# A minibinder on the strands and loops of a DUF1566 protein

Our starting design was a helical minibinder of 76 residues, which laid its third helix across the strands and loops of a DUF1566 domain-containing protein from Burkholderiales.

Here is the target: MTEEAIVAQGAPEAKAQFLAQILREGELYAGLLLGKNGAPDIHLVLLPAKAEKLTWDQAKKFAADAGGELPTRREQSLLFANLKDEFEPYWHWSGEQHASYPSNAWGQYFYDGDQVYSHKSNEGRVRVVRRLIIQ

And here is the starting binder: MLQELHRQIKQAKTLEEFKALIEELSFVKKEFGSIPTKKEREPYEILLEATYMRAGNKYLELTGEYKPLGSIFDDN

The predicted pose of the binder on its target:
């Protein structure tokens, strides 16, 4: 009887309240990213800002101007798993320079989630994320 | 077919393996050109472009030389 009311107000309402607290207009929740090596866990949020045909440096500036950053490759994998339909199926810049070929930076095709790198002077699509630290 | 070729290029370890796969990719591109409508072609165009980009990455990794293998739509 009283337990019925408690169960009925469980996870769905709590999730909706959480998302209402953390999301701004037009943003979408991408999920939890577990921290590594003592780093904190984060909530990943996809911003509504989009751009096309930007070089890597232009993409970084666009993301900063929009109030966020380019996603890492780990974050792009999470975006692919959870929010694939929010992306054009083409290649999008990540924020990661290639370690061995520093004239290149990583990105991801959202058609199939494949991660490849491109010369920084080439053009790519841009989506922007922000991170909420979980303490 | 095209997805498998993409995987094989990603896993290629020698320039000889790579060259054989690129020859195969050229054949797939020719077959792709026979698909009659843009709507039917569009999903394959994306994967084909992605496969060409992957091939450019592999060439650089195998040889240390940058060569713009580029998008398959850059038919130079």
């Amino acid at each position: 009887m009283t337990e019925e009311a408690i169960v009925a107000q469980g996870a769905p309402e709590a999730k909706a309240q959480f998302l209402a607290q953390i999301l701004r207009e037009g943003e979408l929740y991408a999920g939890l990213l577990l921290g590594k090596n003592g780093a904190p866990d984060i909530h990943l949020v996809l911003l509504p800002a989009k751009a096309e045909k930007l070089t890597w440096d232009q993409a970084k500036k666009f993301a900063a101007d929009a109030g966020g950053e380019l996603p890492t490759r780990r974050e792009q994998s999470l975006l692919f798993a959870n929010l694939k339909d929010e992306f054009e199926p083409y290649w999008h810049w990540s924020g990661e320079q290639h370690a061995s070929y520093p004239s290149n930076a990583w990105g991801q095709y959202f058609y199939d989630g494949d991660q490849v790198y491109s010369h920084k002077s080439n053009e790519g699509r841009v989506r922007v994320v922000r991170r909420l630290i979980i303490q | 077919m095209l997805q498998e070729l993409h995987r094989q290029i990603k896993q290629a370890k020698t320039l000889e393996e790579f060259k054989a796969l690129i020859e195969e990719l050229s054949f797939v591109k020719k077959e792709f050109g026979s698909i009659p409508t843009k709507k039917e072609r569009e999903p394959y165009e994306i994967l084909l472009e992605a496969t060409y980009m992957r091939a450019g990455n592999k060439y650089l990794e195998l040889t240390g030389e940058y060569k713009p293998l580029g998008s398959i739509f850059d038919d130079n």

Every structure and binding effect here was computed, and none has been tested at the bench.

Let's walk along binder helix 3. Near its start, E42 and I46 met the target loop around Y90. In the middle, A50 and M53 lay against target Y109, and R54 formed a salt bridge with target D114. Farther along, N57 and E61 hydrogen-bonded to target Y117, while L60 rested on target Y101. From binder helix 1, H6 and K10 also reached target D114.

Each variant was built from the best design so far, which I'll call the current lead, and compared with it.

## The central patch and its acidic edge

We begin with M53N, which was expected to make binding far weaker. The binder's methionine had nestled among target W91, Y109, V116 and S118, and with asparagine there, the binder could not be placed reliably. A short, polar amide was probably a poor substitute for a long, greasy side chain on this largely hydrophobic patch. M53 stayed.

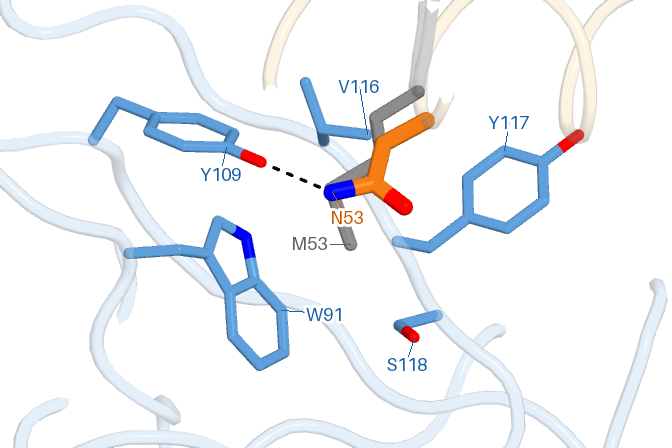
M53N beside target W91, Y109, V116 and S118, with the old side chain gray, the new one orange and target residues blue. The close-ups each come from a single predicted structure, whose polar contacts are dashed; a bond that most other predictions lack is treated as absent in the text.

In the A50Y variant, predicted binding was diminished. Alanine had sat against target Y109. Tyrosine kept that contact and added hydrogen bonds to target D112 and D114, but binder H6 lost its bond to D114, and binder R54 came off target V116. The ring may have crowded its neighbors, costing more than its new bonds were worth. The swap was dropped.

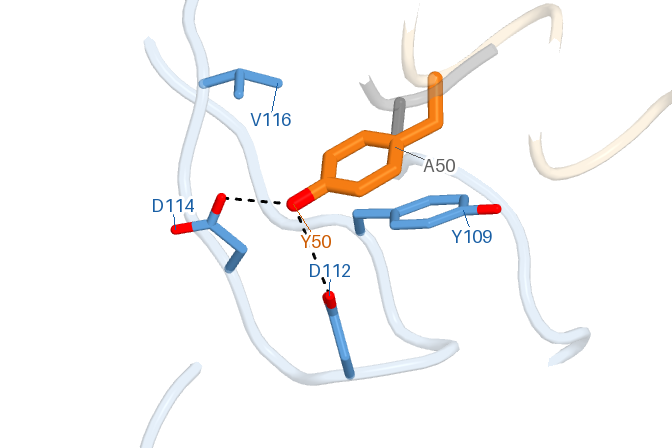
A50Y with target Y109, D112, D114 and V116.

The modeled effect of H6K, on helix 1, was better engagement than the current lead's. Where histidine had offered a hydrogen bond to target D114, lysine formed salt bridges with both D112 and D114. A flexible, positively charged side chain plausibly suited this acidic edge better than a mostly neutral ring. H6K was carried forward.

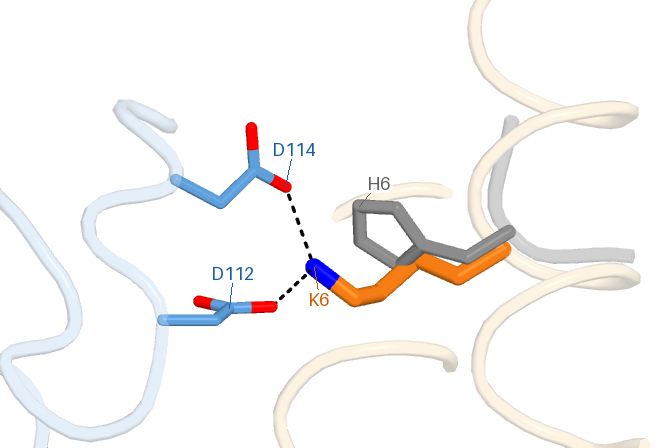
H6K with target D112 and D114.

With R54I, the binder was predicted to underperform the current lead. Arginine had paired with target D114, hydrogen-bonded to the backbone of target Q115 and leaned on target V116. Isoleucine kept only the V116 contact. Although the backbone of binder A50 gained a hydrogen bond to target Y109, losing arginine's charged tip apparently mattered more, and R54 stayed.

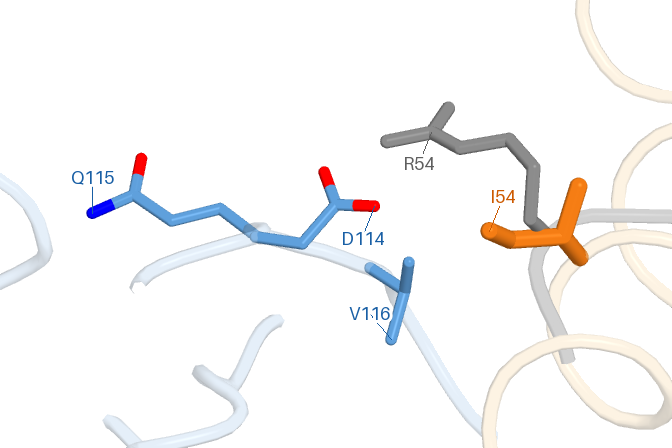
R54I with target D114, Q115 and V116.

## Helix 3 and the binder's loops

For E61M, the computed outcome was essentially no change. This position, late in helix 3, traded a hydrogen bond to target Y117 for packing against target Y101. Contacts shifted elsewhere too: binder K10 and E42 gained packing on target D114 and Y90 respectively, while binder K6, R54 and N57 each gave up some polar contact. Gains and losses may have balanced, and the lead kept E61.

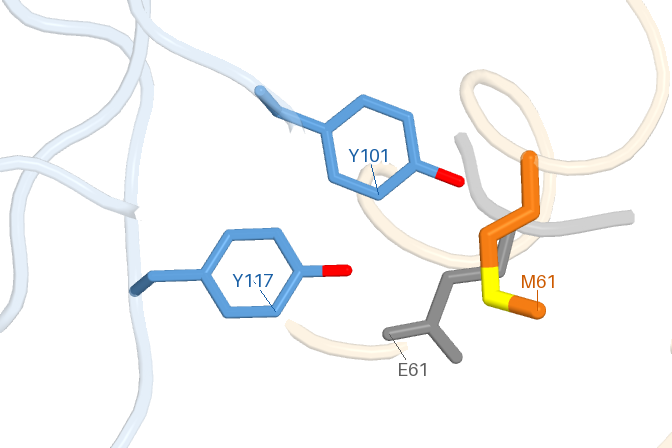
E61M with target Y101 and Y117, the old binder laid onto the new pose.

The next variant combined M53I, R54K, L60T and P68Q, and there was reason to expect far weaker binding. Binder M53 had covered the central patch, R54 had paired with target D114, and L60 had met target Y101, whereas P68, in a loop, had no lasting partner. No dependable model of the new complex emerged, so the contacts could not explain the loss, and no single swap could be blamed. The whole set was dropped.

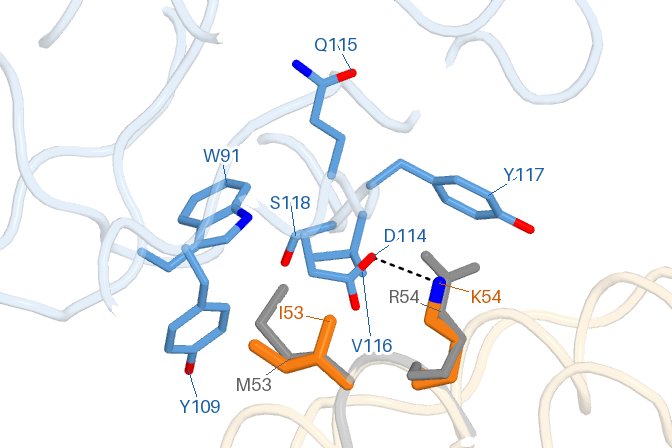
M53I and R54K with target W91, Y109, D114, V116 and their neighbors.

In the Y66Q variant, predicted binding was enhanced. In the loop after helix 3, the binder's tyrosine had rested against target H119. Glutamine held on to that contact and added a hydrogen bond to target N104. Its amide can both donate and accept hydrogen bonds, which likely made it a good partner for an asparagine. Y66Q joined H6K in the current lead.

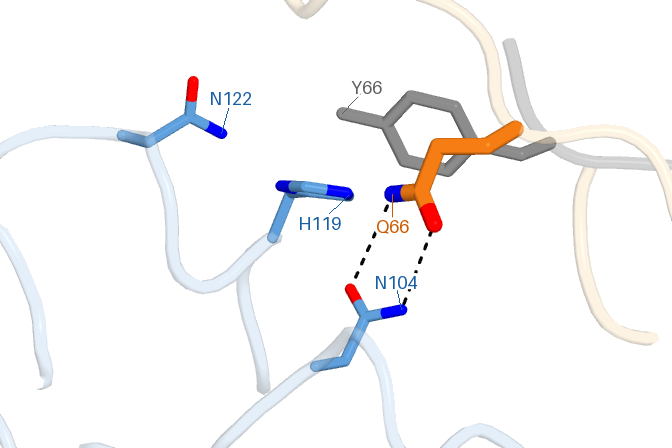
Y66Q with target N104, H119 and N122.

Taken together, L47V, M53W, N57I and Q66Y sharply reduced modeled engagement. Binder L47 had only grazed target Y111 and D112, but M53 had occupied the central patch, N57 had bonded to target Y117, and Q66 to target N104. The variant's position on the target was too uncertain to read contacts from. Extra bulk in the center and the loss of the amides were both plausible causes, and none of these swaps was kept.

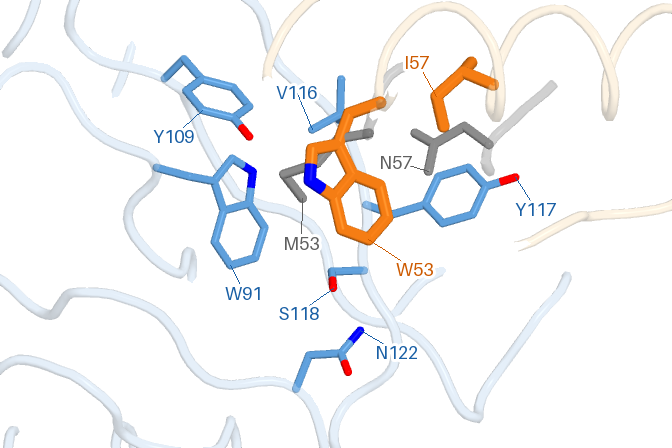
M53W and N57I with target W91, Y109, V116, Y117, S118 and N122.

With P68A, the binder was predicted to perform like the current lead. Neither proline nor alanine made lasting contact with the target from this loop position, which may be why the swap mattered so little. Binder E49 picked up packing against target Y109 without evident benefit, and P68 stayed.

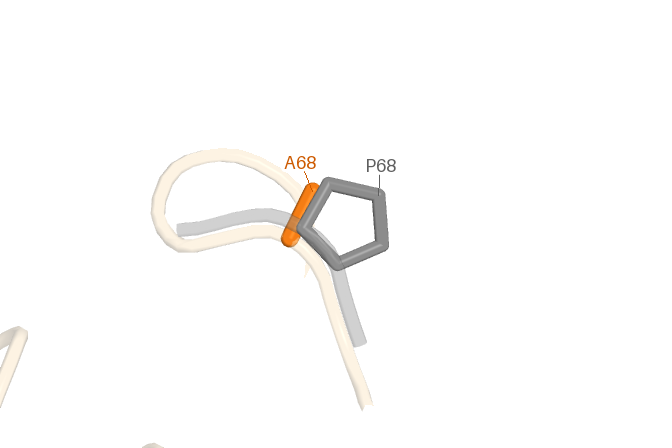
P68A, with no target residue near enough to be drawn.

For K6R, E42T, P43L and M53I together, the computed outcome was a loss. Arginine kept lysine's salt bridges to target D112 and D114, and threonine, like the glutamate before it, merely brushed target Y90. Leucine sat more fully against target Y111 than proline had. Isoleucine at 53 still met target W91 and V116 but missed Y109 and S118, and binder R54 slipped off V116. Thinner coverage of the center was a reasonable suspect, though M53I was not isolated. The current lead stood.

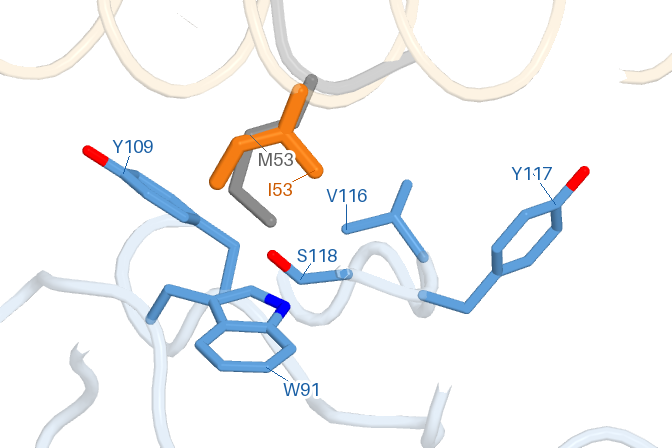
M53I with target W91, Y109, V116, Y117 and S118.

Then came R54K, L60T, Q66Y and L69Y, which together were expected to weaken binding greatly. Lysine kept the salt bridge to target D114 but lacked arginine's contacts with Q115 and V116, and threonine still touched target Y101. Tyrosine at 66 stayed on target H119, with a hydrogen bond to target N122 in place of N104. Binder position 69 lost its faint contact with N122. Several modest changes may have added up, but the contacts did not single out a cause, and the variant was set aside.

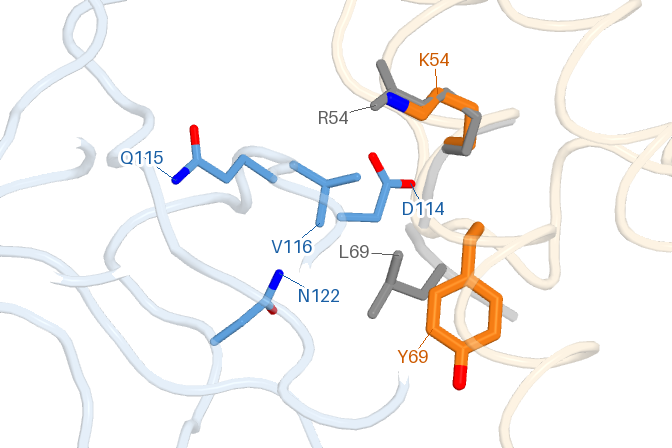
R54K and L69Y with target D114, Q115, V116 and N122.

In the variant carrying F27Y, P36M, T37S and R54K, predicted binding was enhanced. Binder position 27, in helix 2, and loop positions 36 and 37 had no persistent contact with the target before or after. Lysine at 54 paired with target D114 and lay along D114 and V116, without arginine's bond to Q115.

Elsewhere, binder K6 exchanged its salt bridges for packing on target Y111, binder P43 settled against that same ring, and binder E42 against target Y90. The swaps may have subtly adjusted how the helices sat, but none could take the credit alone. All four passed into the current lead.

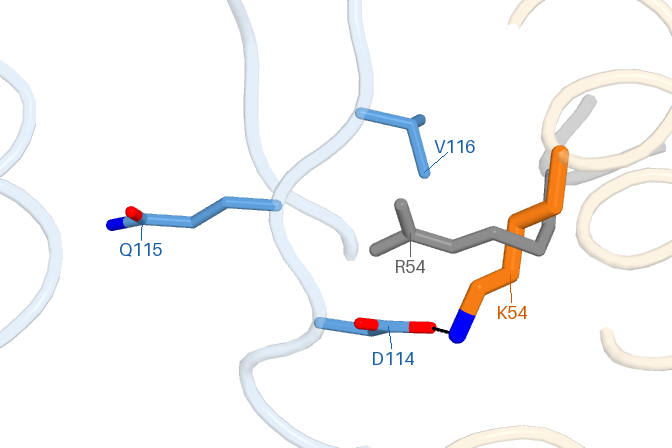
R54K with target D114, Q115 and V116.

## The helix face along the target's tyrosines

The modeled effect of N57F was much poorer engagement than the current lead's. The binder's asparagine had lain against target Y117, with hydrogen bonds involving both its own backbone and the tyrosine's. With phenylalanine, no trustworthy bound arrangement was found. The ring could not replace the amide's hydrogen bonding, and it was probably too large for so close an approach to the strand. N57 stayed.

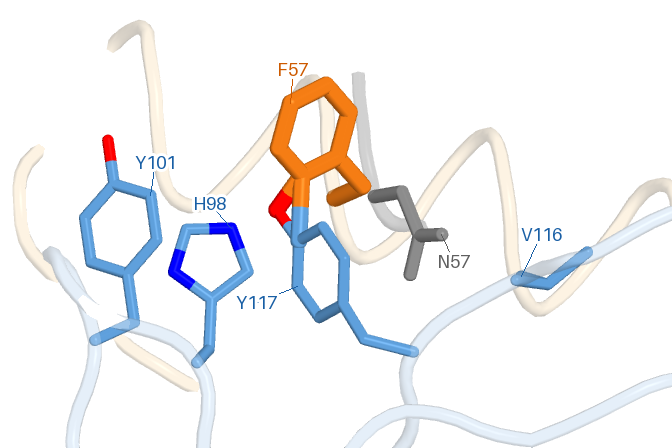
N57F with target H98, Y101, V116 and Y117.

With M53L, the binder was predicted to do about as well as the current lead. Leucine kept contact with target V116 and S118 but fell short of W91 and Y109. So reaching those rings from this position did not seem essential, which also cautions against blaming the earlier isoleucine just for missing Y109. Set beside M53N, this suggested that a hydrophobic side chain of suitable shape mattered more than methionine itself. The lead kept M53.

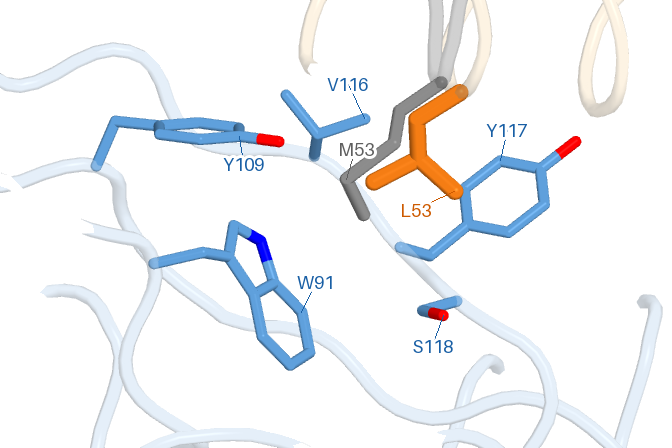
M53L with target W91, Y109, V116, Y117 and S118.

For A50S, the computed outcome was no real change. Serine sat against target Y109 as alanine had, although the hydrogen bond from the binder's backbone to that tyrosine disappeared. Together with A50Y, this hinted that small size counted for more here than that particular bond. Alanine was retained.

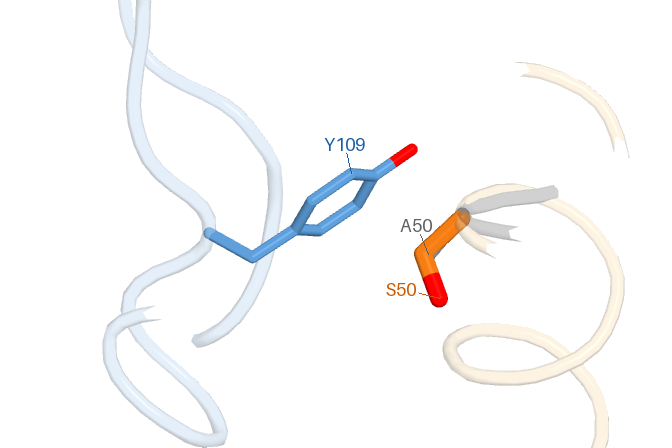
A50S with target Y109.

There was reason to expect that N57A made binding weaker. Alanine still touched target Y117 and kept the hydrogen bond made through its own backbone. What it could not supply was the bond from asparagine's side chain to the target's backbone. The amide therefore appeared to contribute in its own right, and removing it cost less than replacing it with a bulky ring. Again, N57 stayed.

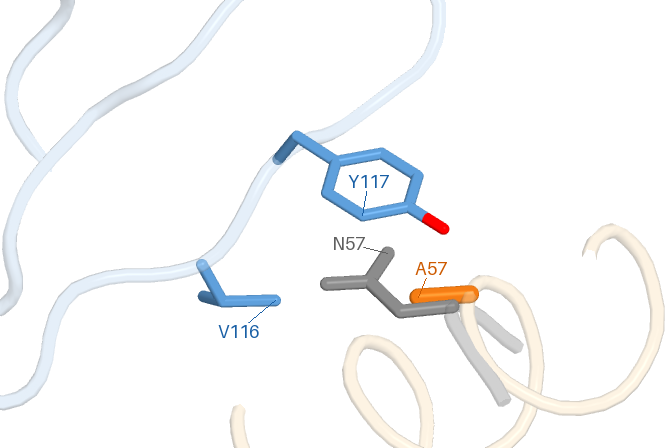
N57A with target V116 and Y117.

## The ends of helix 3

In the P43F variant, predicted binding was preserved. Near the start of the helix, phenylalanine lay against target Y111, as proline had. Meanwhile, binder E42 lost its hold on target Y90, and binder E49 its packing on target Y109. Anything the larger ring offered may have been offset by those losses, and the swap was not adopted.

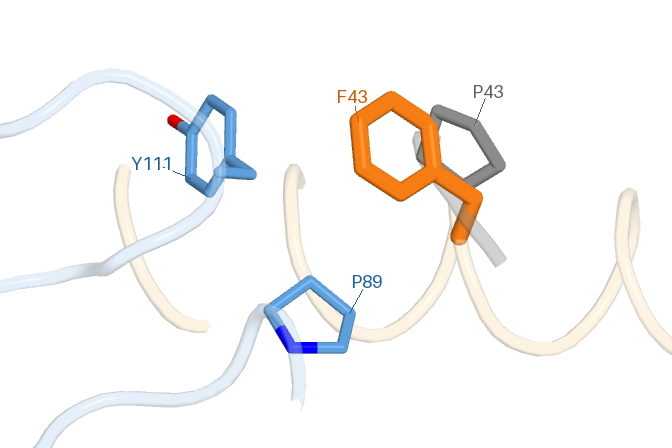
P43F with target P89 and Y111.

At the other end of the helix, L60R greatly reduced modeled engagement. Arginine still lay against target Y101, but binder Q66 lost its hydrogen bond to target N104, binder E61 came off Y101, and binder M53 came off target S118. A salt bridge gained between binder K10 and target D114 did not make up for it. A long, charged side chain in leucine's place probably unsettled this end of the interface, and the swap was dropped.

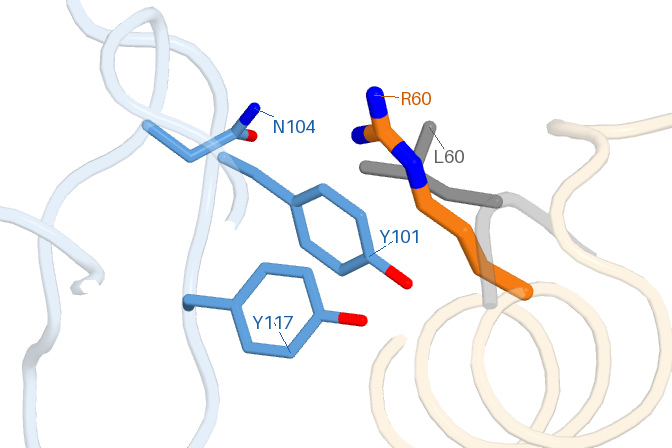
L60R with target Y101, N104 and Y117.

With L60W, the binder was predicted to underperform the current lead. Tryptophan also kept leucine's contact with target Y101, and again the bond between binder Q66 and target N104 was lost. Hydrophobicity alone was apparently not enough, and leucine's more compact shape may have let the neighboring loop reach its partner. L60 stayed.

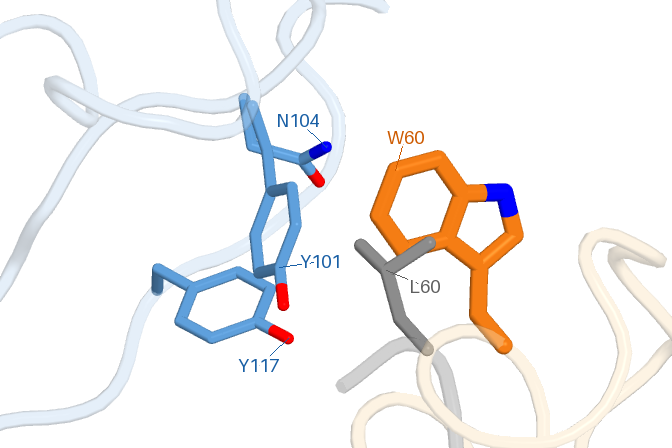
L60W with target Y101, N104 and Y117.

## The interface as a whole

The best design overall carried H6K, F27Y, P36M, T37S, R54K and Y66Q. It was predicted to bind far better than the starting design, and its interface was modeled with confidence.

Here is its sequence: MLQELKRQIKQAKTLEEFKALIEELSYVKKEFGSIMSKKEREPYEILLEATYMKAGNKYLELTGEQKPLGSIFDDN

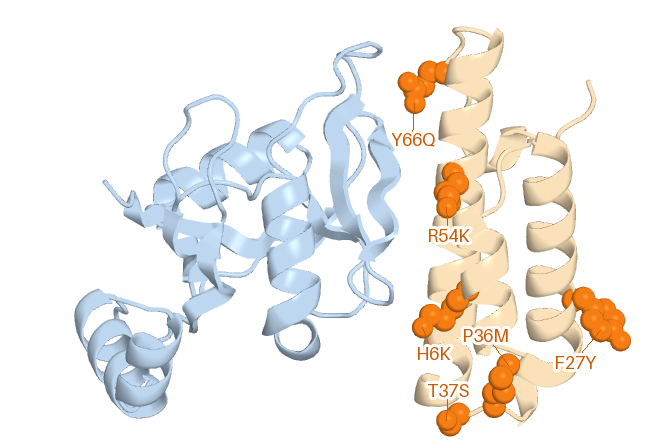
The whole final complex, with the target pale blue, the binder pale orange and side chains that differ from the start as orange spheres.

So what did this target want from a binder? The predictions favored a helix with a hydrophobic middle and well-placed polar groups around it. At binder position 53, that meant methionine or leucine over target V116 and S118. At 50, it meant something small, alanine or serine, against target Y109. At 57, they favored asparagine bonding to the backbone of target Y117, and at 60, leucine on target Y101. Binder I46 lay among target P89, Y90, Y109 and Y111, though its importance was never tested by a swap.

Around that core, the predictions favored glutamine at binder position 66, reaching target N104, and a positive charge at 54, facing target D114. Lysine was preferred to histidine at binder position 6, although its salt bridges did not survive into the best design. Binder positions 43, 61 and 68 each tolerated the lone swap tried there.

The things to avoid, by these predictions, were a short polar side chain at 53, a large ring at 50, trading the charge at 54 for a hydrophobic group, giving up the amide at 57, and bulky or positively charged replacements at 60.